# A nanobody against an ArnR1-like winged helix-turn-helix protein

## The starting design and how it sits

The starting design is a 117-residue nanobody (VHH), and its target is an ArnR1-like winged helix-turn-helix domain-containing protein, possibly just one domain of it.

Target sequence: MLLTEFEKTILLSLFILAKGSTRRSVKLELLLSKFPIRHRKMVKQYLEGLVKGGYLSRKGDSFSINNDALKVISNYLVKGPRARL

Starting binder sequence: QVQLQESGGGLVQAGGSLRLSCAASGSTFSMLIAGWYRQAPGKQRELVAVIAAGVTYYADSVKGRFTISRDNAKNTVYLQMDSLRPEDTAVYYCNAFLEGRDGRDYWGQGTQVTVSS

Computed backbone of the complex, before any changes:
């Protein structure tokens, strides 16, 4: 499943705030504080989609990354240069 | 066509500083995620630093010495490298995802950083 670049930005932000753990939850307020005010409504909307897509788990007003999200983030952080096709 | 161009590499003595720049040409789209990677001869490329929104991430080997930053108006990402060590010698590559693109990341061609003792 391809994620939009904004969705990847949200996943990476959650990964960093959770110190790389799938066991740590990040409060919505903390996550939103990292984005410009004009983007925060869109961040909330994408979070709903990422939960439904199985990338995030929600507990009240907090979110944690799942193993599927960790794979996306880990591939990005380790990925080498792409050959041009 | 979008291309990333690194600059600011060179030869520097240990303890010195360099500032790398990476600018996107051929695009008006902002960088959403930008990062620096490095590759020394005979080693796999490794992450140095990444910036997304208001968060930054650093490899442990560069924490406290390197600072990533971004100028959205110039569509440019920077890597300030202080207290350089010979083990920082590598080709440094920038990588970025641009807003409004179909999930494709872009890579620069690399800039050599050489730190002599």
């Amino acid at each position: 499943m391809l994620l939009t670049e904004f969705e990847k930005t949200i996943l990476l932000s959650l990964f960093i705030l959770a110190k790389g753990s799938t066991r740590r939850s990040v409060k919505l307020e903390l996550l939103l504080s990292k984005f410009p005010i004009r983007h925060r409504k869109m961040v909330k909307q994408y979070l709903e989609g990422l939960v439904k897509g199985g990338y995030l788990s929600r507990k009240g007003d907090s979110f944690s990354i799942n193993n599927d999200a960790l794979k996306v983030i880990s591939n990005y952080l380790v990925k080498g240069p792409r050959a041009r096709l | 066509q979008v291309q990333l161009q690194e600059s600011g590499g060179g030869l520097v003595q240990a303890g010195g500083s360099l500032r790398l720049s990476c600018a996107a040409s051929g695009s008006t789209f902002s960088m959403l995620i930008a990062g620096w990677y490095r590759q020394a001869p005979g080693k796999q490329r490794e992450l140095v630093a990444v910036i997304a929104a208001g968060v930054t991430y650093y490899a442990d080997s560069v924490k406290g010495r390197f600072t990533i930053s971004r100028d959205n108006a110039k569509n440019t990402v920077y890597l300030q490298m202080d207290s350089l060590r010979p083990e920082d010698t590598a080709v440094y590559y920038c990588n970025a995802f641009l807003e409004g693109r179909d999930g494709r990341d872009y890579w620069g061609q690399g800039t050599q950083v050489t730190v002599s003792s």

All structures here are computed, and each effect comes from comparing predicted interfaces rather than from measurement. Numbering is sequential along each chain, with no antibody scheme applied.

The binder's CDR1 rests L32 on target F6, and I33 on target T9 and Y76. In CDR2, V50 and A52 meet target L12, A53 meets target F35, and the G54 backbone hydrogen-bonds to that of target K34. Binder V55 covers target S13, I16, L17 and K34, with binder Y57 also on I16.

In CDR3, F97 lies against target E5, and D105 forms a salt bridge with target R82. From the framework, L47 touches target L77, and R45 hydrogen-bonds to the backbone of target K79.

## CDR3 and CDR2 against the target's helices

With F to Y at position 97, the models suggest the binder may well bind the target less avidly. The original ring packs on target E5, while tyrosine also reaches target Y76 and P81. The wider contact does not explain the decline, though the added hydroxyl may be costly to bury. The starting design remains the running best.

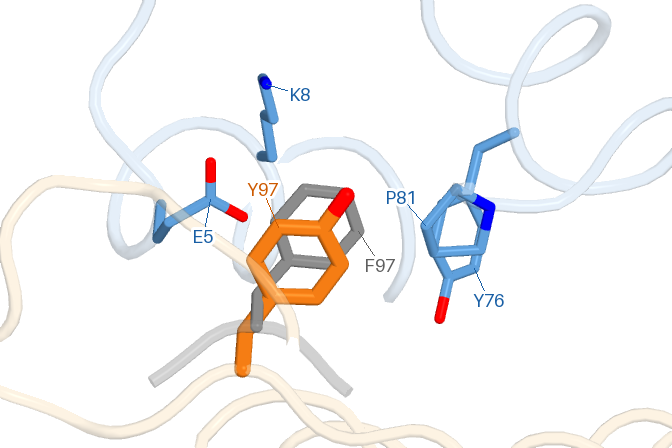
F to Y at position 97 near target E5, K8, Y76 and P81, with the old side chain gray, the new one orange and target residues blue. Only one of the repeated predictions is pictured each time, with dashes for its possible hydrogen bonds; the text goes by what most predictions agree on, which may be fewer bonds.

The predicted effect of A to V at position 52, judged against the running best, is a reduction in binding. Alanine sits against target L12, and with valine the complex cannot be modelled with confidence. A branched side chain probably needs more room than this spot offers, so A52 stays.

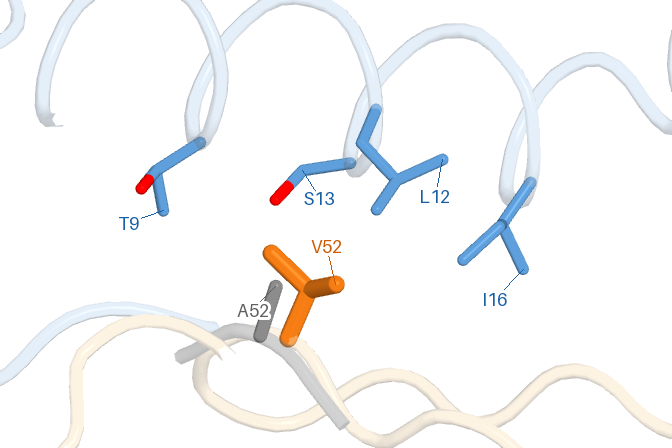
A to V at position 52, with target T9, L12, S13 and I16.

Binding-wise, the variant with A to F at position 53 is predicted to be improved. Alanine touches only target F35, whereas phenylalanine spans target T9, F35, P36 and H39. A broad ring plausibly suits this patch of aromatic and proline surfaces. Elsewhere, binder I33 picks up target L12, and the salt bridge from binder D105 to target R82 disappears. This variant becomes the running best.

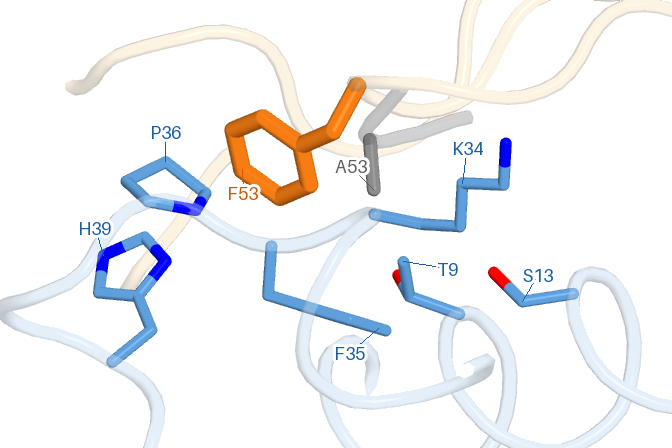
A to F at position 53, with target T9, S13, K34, F35, P36 and H39.

## The CDR loops around target E5, F6 and F35

With G to L at position 100, predicted binding stays about where it is. The glycine backbone hydrogen-bonds to target E5, while leucine makes no lasting contact with the target. That bond seems dispensable and the added bulk brings no evident benefit, so G100 is kept.

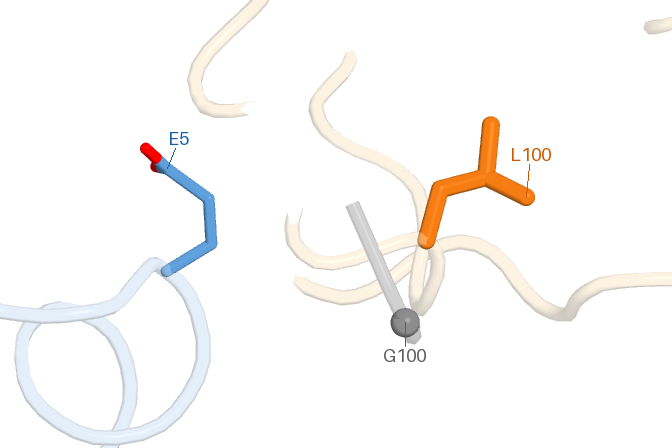
G to L at position 100, with target E5.

With F to L at position 53, the binder is expected to bind much less avidly. The ring's packing across target T9, F35, P36 and H39 gives way to a complex with no reliable placement. Leucine is hydrophobic too, which suggests that the size and flatness of the ring matter. F53 stays.

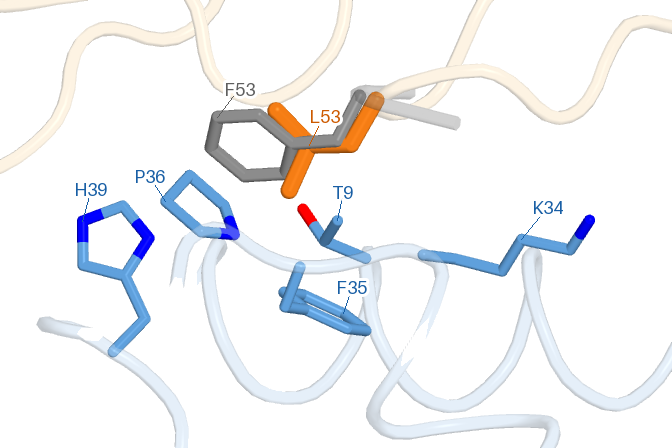
F to L at position 53, with target T9, K34, F35, P36 and H39.

The effect of L to R at position 32 is a large reduction in predicted binding. Leucine packs on target E5 and F6 in the running best, and the arginine variant finds no convincing pose. Although E5 offers an opposite charge, the site probably calls for nonpolar packing against F6. The substitution is dropped.

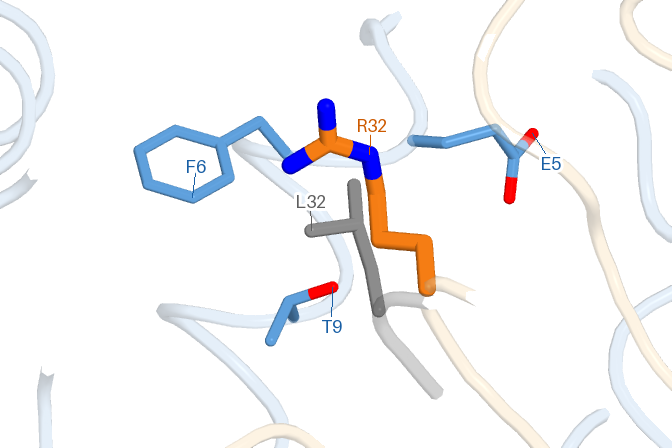
L to R at position 32, with target E5, F6 and T9.

For binding, the variant with F to V at position 53 is computed to be severely impaired. Valine keeps target T9 and F35 but falls short of P36 and H39. Binder G54 loses its backbone bond to target K34, and binder I33 and F97 let go of target L12 and Y76, respectively. New contacts from binder Y37 to target G80, and from binder G103 and D105 to target R82, do not compensate.

F53 is retained. Since leucine and valine both fall well behind the ring, its advantage over alanine looks like a matter of shape as well as added nonpolar bulk.

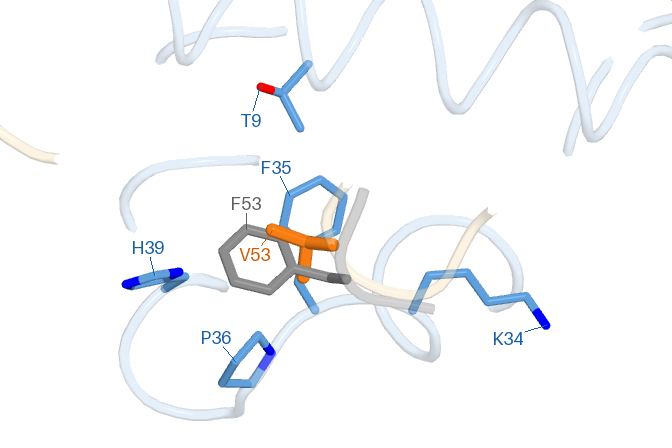
F to V at position 53, with target T9, K34, F35, P36 and H39.

With G to H at position 103, modelled binding goes up. The glycine backbone hydrogen-bonds to target E5 and K8, yet histidine holds no consistent contact in this variant, so the contacts do not explain the gain. Replacing a flexible glycine might change the shapes CDR3 prefers. The variant, carrying F53 and H103, is now the running best.

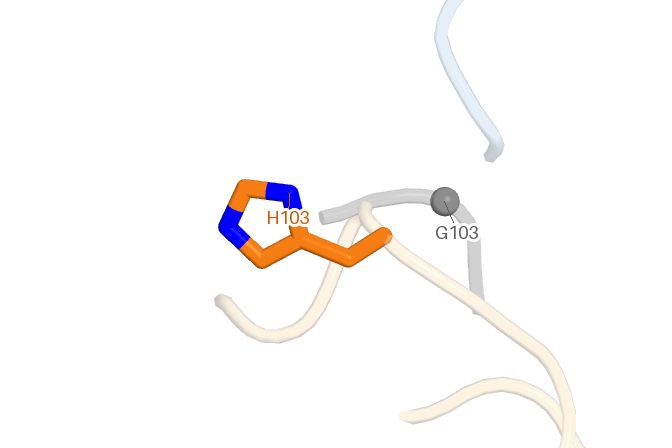
G to H at position 103, with the old binder laid onto the new pose and no target residue close enough to be drawn.

## The hydrophobic face of the binder

With Y to G at position 57, the binder is predicted to bind far less avidly. In the running best, tyrosine covers target F15, I16 and L77, while glycine only grazes I16. Removing the ring likely leaves this hydrophobic patch uncovered, and a new contact from binder F53 to target F6 does not make up for it. Y57 stays.

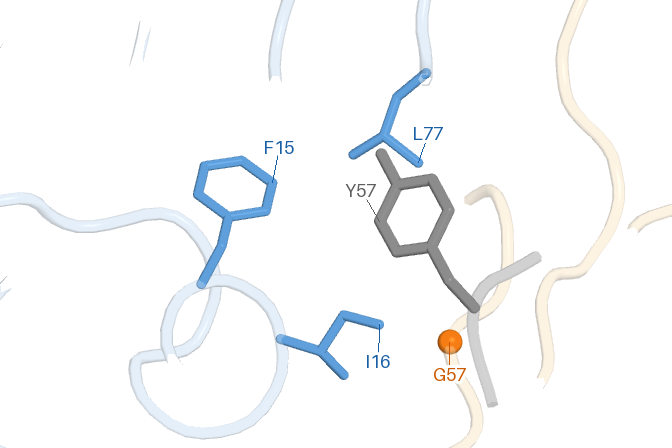
Y to G at position 57, with target F15, I16 and L77.

The computed effect of L to P at position 32 is a steep reduction in binding. Leucine lies on target E5 and F6, but with proline the binder cannot be placed confidently. Proline has less reach and constrains the backbone, and either could unsettle CDR1. The running best keeps L32.

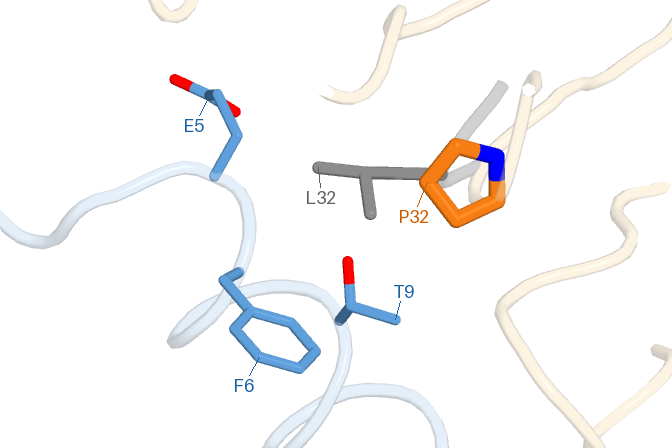
L to P at position 32, with the variant laid onto the earlier design's pose beside target E5, F6 and T9.

In binding terms, the variant with F to R at position 53 is expected to be badly impaired. No trustworthy pose replaces the one in which phenylalanine covers target T9, F35, P36 and H39. Arginine is large, but its flexible chain and charged tip seem a poor substitute for an aromatic ring. It is not carried forward.

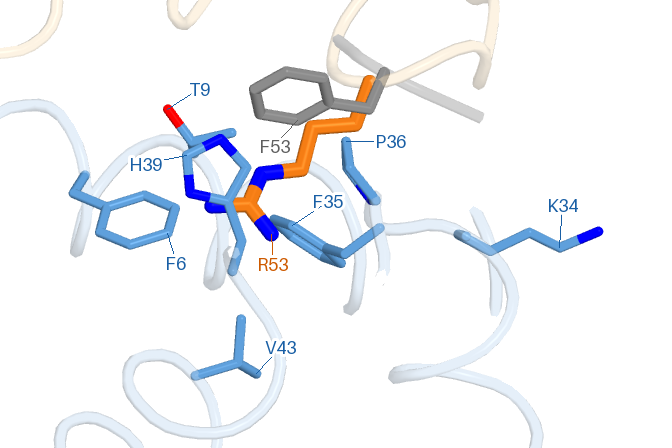
F to R at position 53, with the variant laid onto the earlier design's pose beside target F6, T9, K34, F35, P36, H39 and V43.

With F to L at position 97, predicted binding goes up sharply. Phenylalanine packs on target E5 and Y76, while leucine packs on E5 and K8, whose carbon stems can offer nonpolar surface. Binder L32 gains target T9, binder Y37 gains target Y76, and binder L47 forms a backbone hydrogen bond with target V78. Binder Y57 gives up target F15.

Taken with the earlier tyrosine variant, this suggests that a ring crowds position 97 and that a smaller side chain lets the framework settle against the target. L97 joins F53 and H103 in the running best.

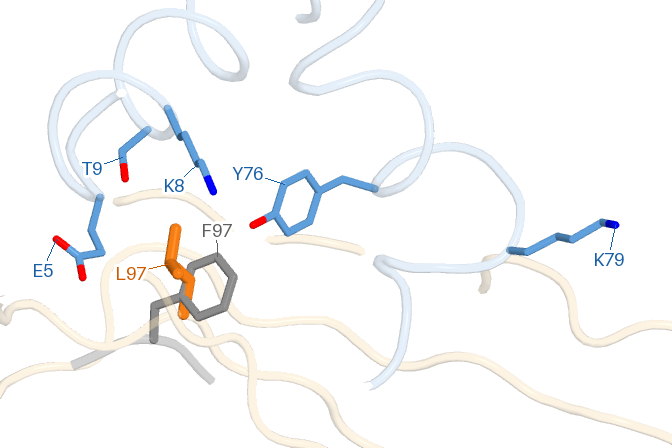
F to L at position 97, with target E5, K8, T9, Y76 and K79.

## CDR3 and CDR1 near the ends of the target chain

With R to K at position 101, the binder is expected to bind much as before. Arginine only brushes target E5, and lysine hydrogen-bonds to it through the backbone. Binder H103, which packs on target L2 in the running best, loses that contact. The substitution preserves the positive charge at what looks like a peripheral position, and R101 is kept.

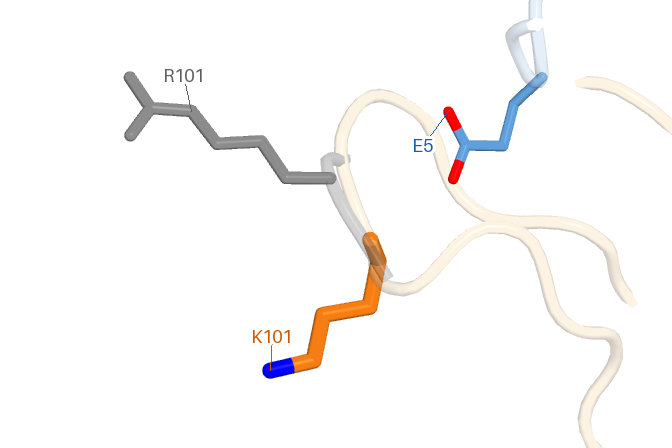
R to K at position 101, with target E5.

The modelled effect of D to P at position 105 is a reduction in binding. Aspartate hydrogen-bonds to target Y76 and packs on Y76 and P81, while proline retains only P81. Binder H103 gains packing on target E5, and binder D102 no longer sits close to that residue's like charge. Losing Y76, perhaps along with a stiffer loop, appears to outweigh both changes. D105 stays.

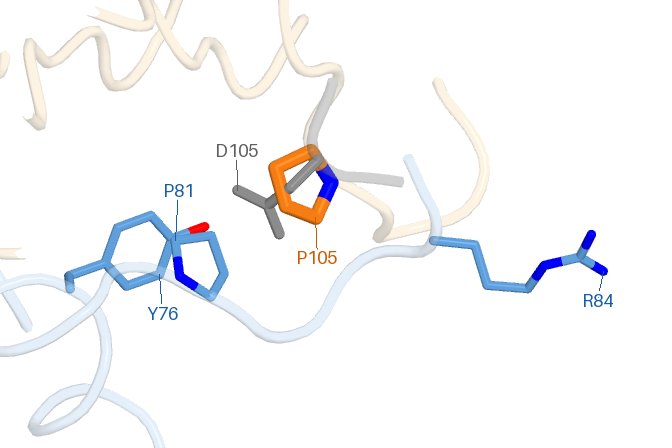
D to P at position 105, with target Y76, P81 and R84.

Binding-wise, the variant with L to I at position 32 is predicted to be impaired. Leucine spans target E5, F6 and T9, but isoleucine reaches only E5. Binder H103 also loses its hydrogen bond to the backbone of target L3. Fresh packing of binder I33 on target K8, Y57 on target F15 and H103 on target T4 does not offset this.

The two side chains are isomers, so branching nearer the backbone probably spoils the fit against F6 and T9. The predicted loss is milder than with arginine or proline, but L32 is again retained.

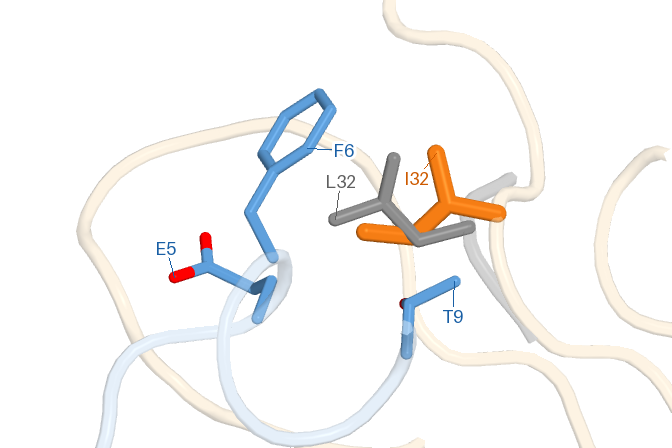
L to I at position 32, with target E5, F6 and T9.

With G to I at position 100, computed binding essentially stays put. Glycine now makes only marginal contact with target E5, and isoleucine finds no stable partner. Neighboring binder R101 gains a backbone hydrogen bond to E5 and a hydrogen bond to target Y46, with no clear benefit. As with leucine, the side chain seems to lie outside the interface, and G100 stays.

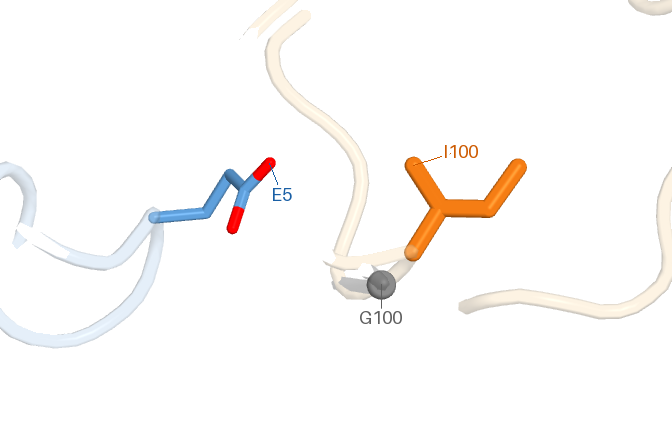
G to I at position 100, with target E5.

With R to G at position 104, the models suggest the binder may well bind about as avidly as before. Arginine packs on target R84, whereas glycine only skims R84 and E5. Binder H103 trades target L2 and L3 for packing and a hydrogen bond with E5. Binder D105 gains a backbone bond with R84, and binder D102 is no longer close to E5. These shifts appear to balance out, and R104 is kept.

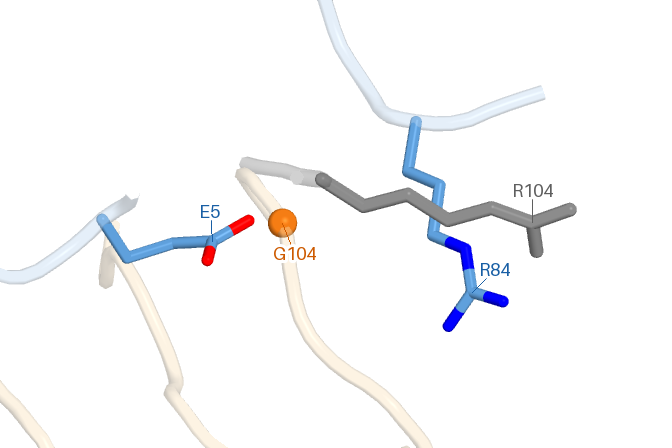
R to G at position 104, with target E5 and R84.

## The resulting complex

The best design overall carries A to F at position 53, F to L at position 97 and G to H at position 103. Its interface is modelled with confidence, and it is predicted to bind far better than the starting design.

Final binder sequence: QVQLQESGGGLVQAGGSLRLSCAASGSTFSMLIAGWYRQAPGKQRELVAVIAFGVTYYADSVKGRFTISRDNAKNTVYLQMDSLRPEDTAVYYCNALLEGRDHRDYWGQGTQVTVSS

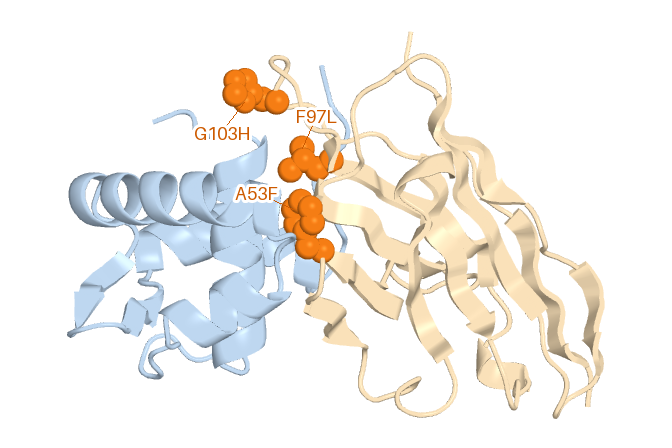
The whole final complex, with the target pale blue, the binder pale orange and the side chains that differ from the start shown as orange spheres.

## What this target wants from a binder

The predictions favor closely fitted, mostly nonpolar side chains along the target's helices. Binder position 53 wants phenylalanine across target T9, F35, P36 and H39, and position 32 wants leucine against target E5, F6 and T9. Position 97 does best with leucine beside target E5 and K8. Position 57 favors tyrosine over glycine on target I16 and L77, and position 52 favors alanine over valine.

In CDR3, the models prefer aspartate to proline at position 105, next to target Y76. They also prefer histidine to glycine at 103, for reasons that remain unclear. Positions 100, 101 and 104 tolerate the substitutions tried without gaining from them. Binder Y37, R45, L47 and W107 hold the target stretch from Y76 to P81, although none was varied.

The predictions argue against arginine at binder positions 32 and 53, proline or isoleucine at 32, an aliphatic replacement for the ring at 53, and phenylalanine or tyrosine at 97. At these positions, matching the target's shape appears to matter more than being hydrophobic or touching more of it.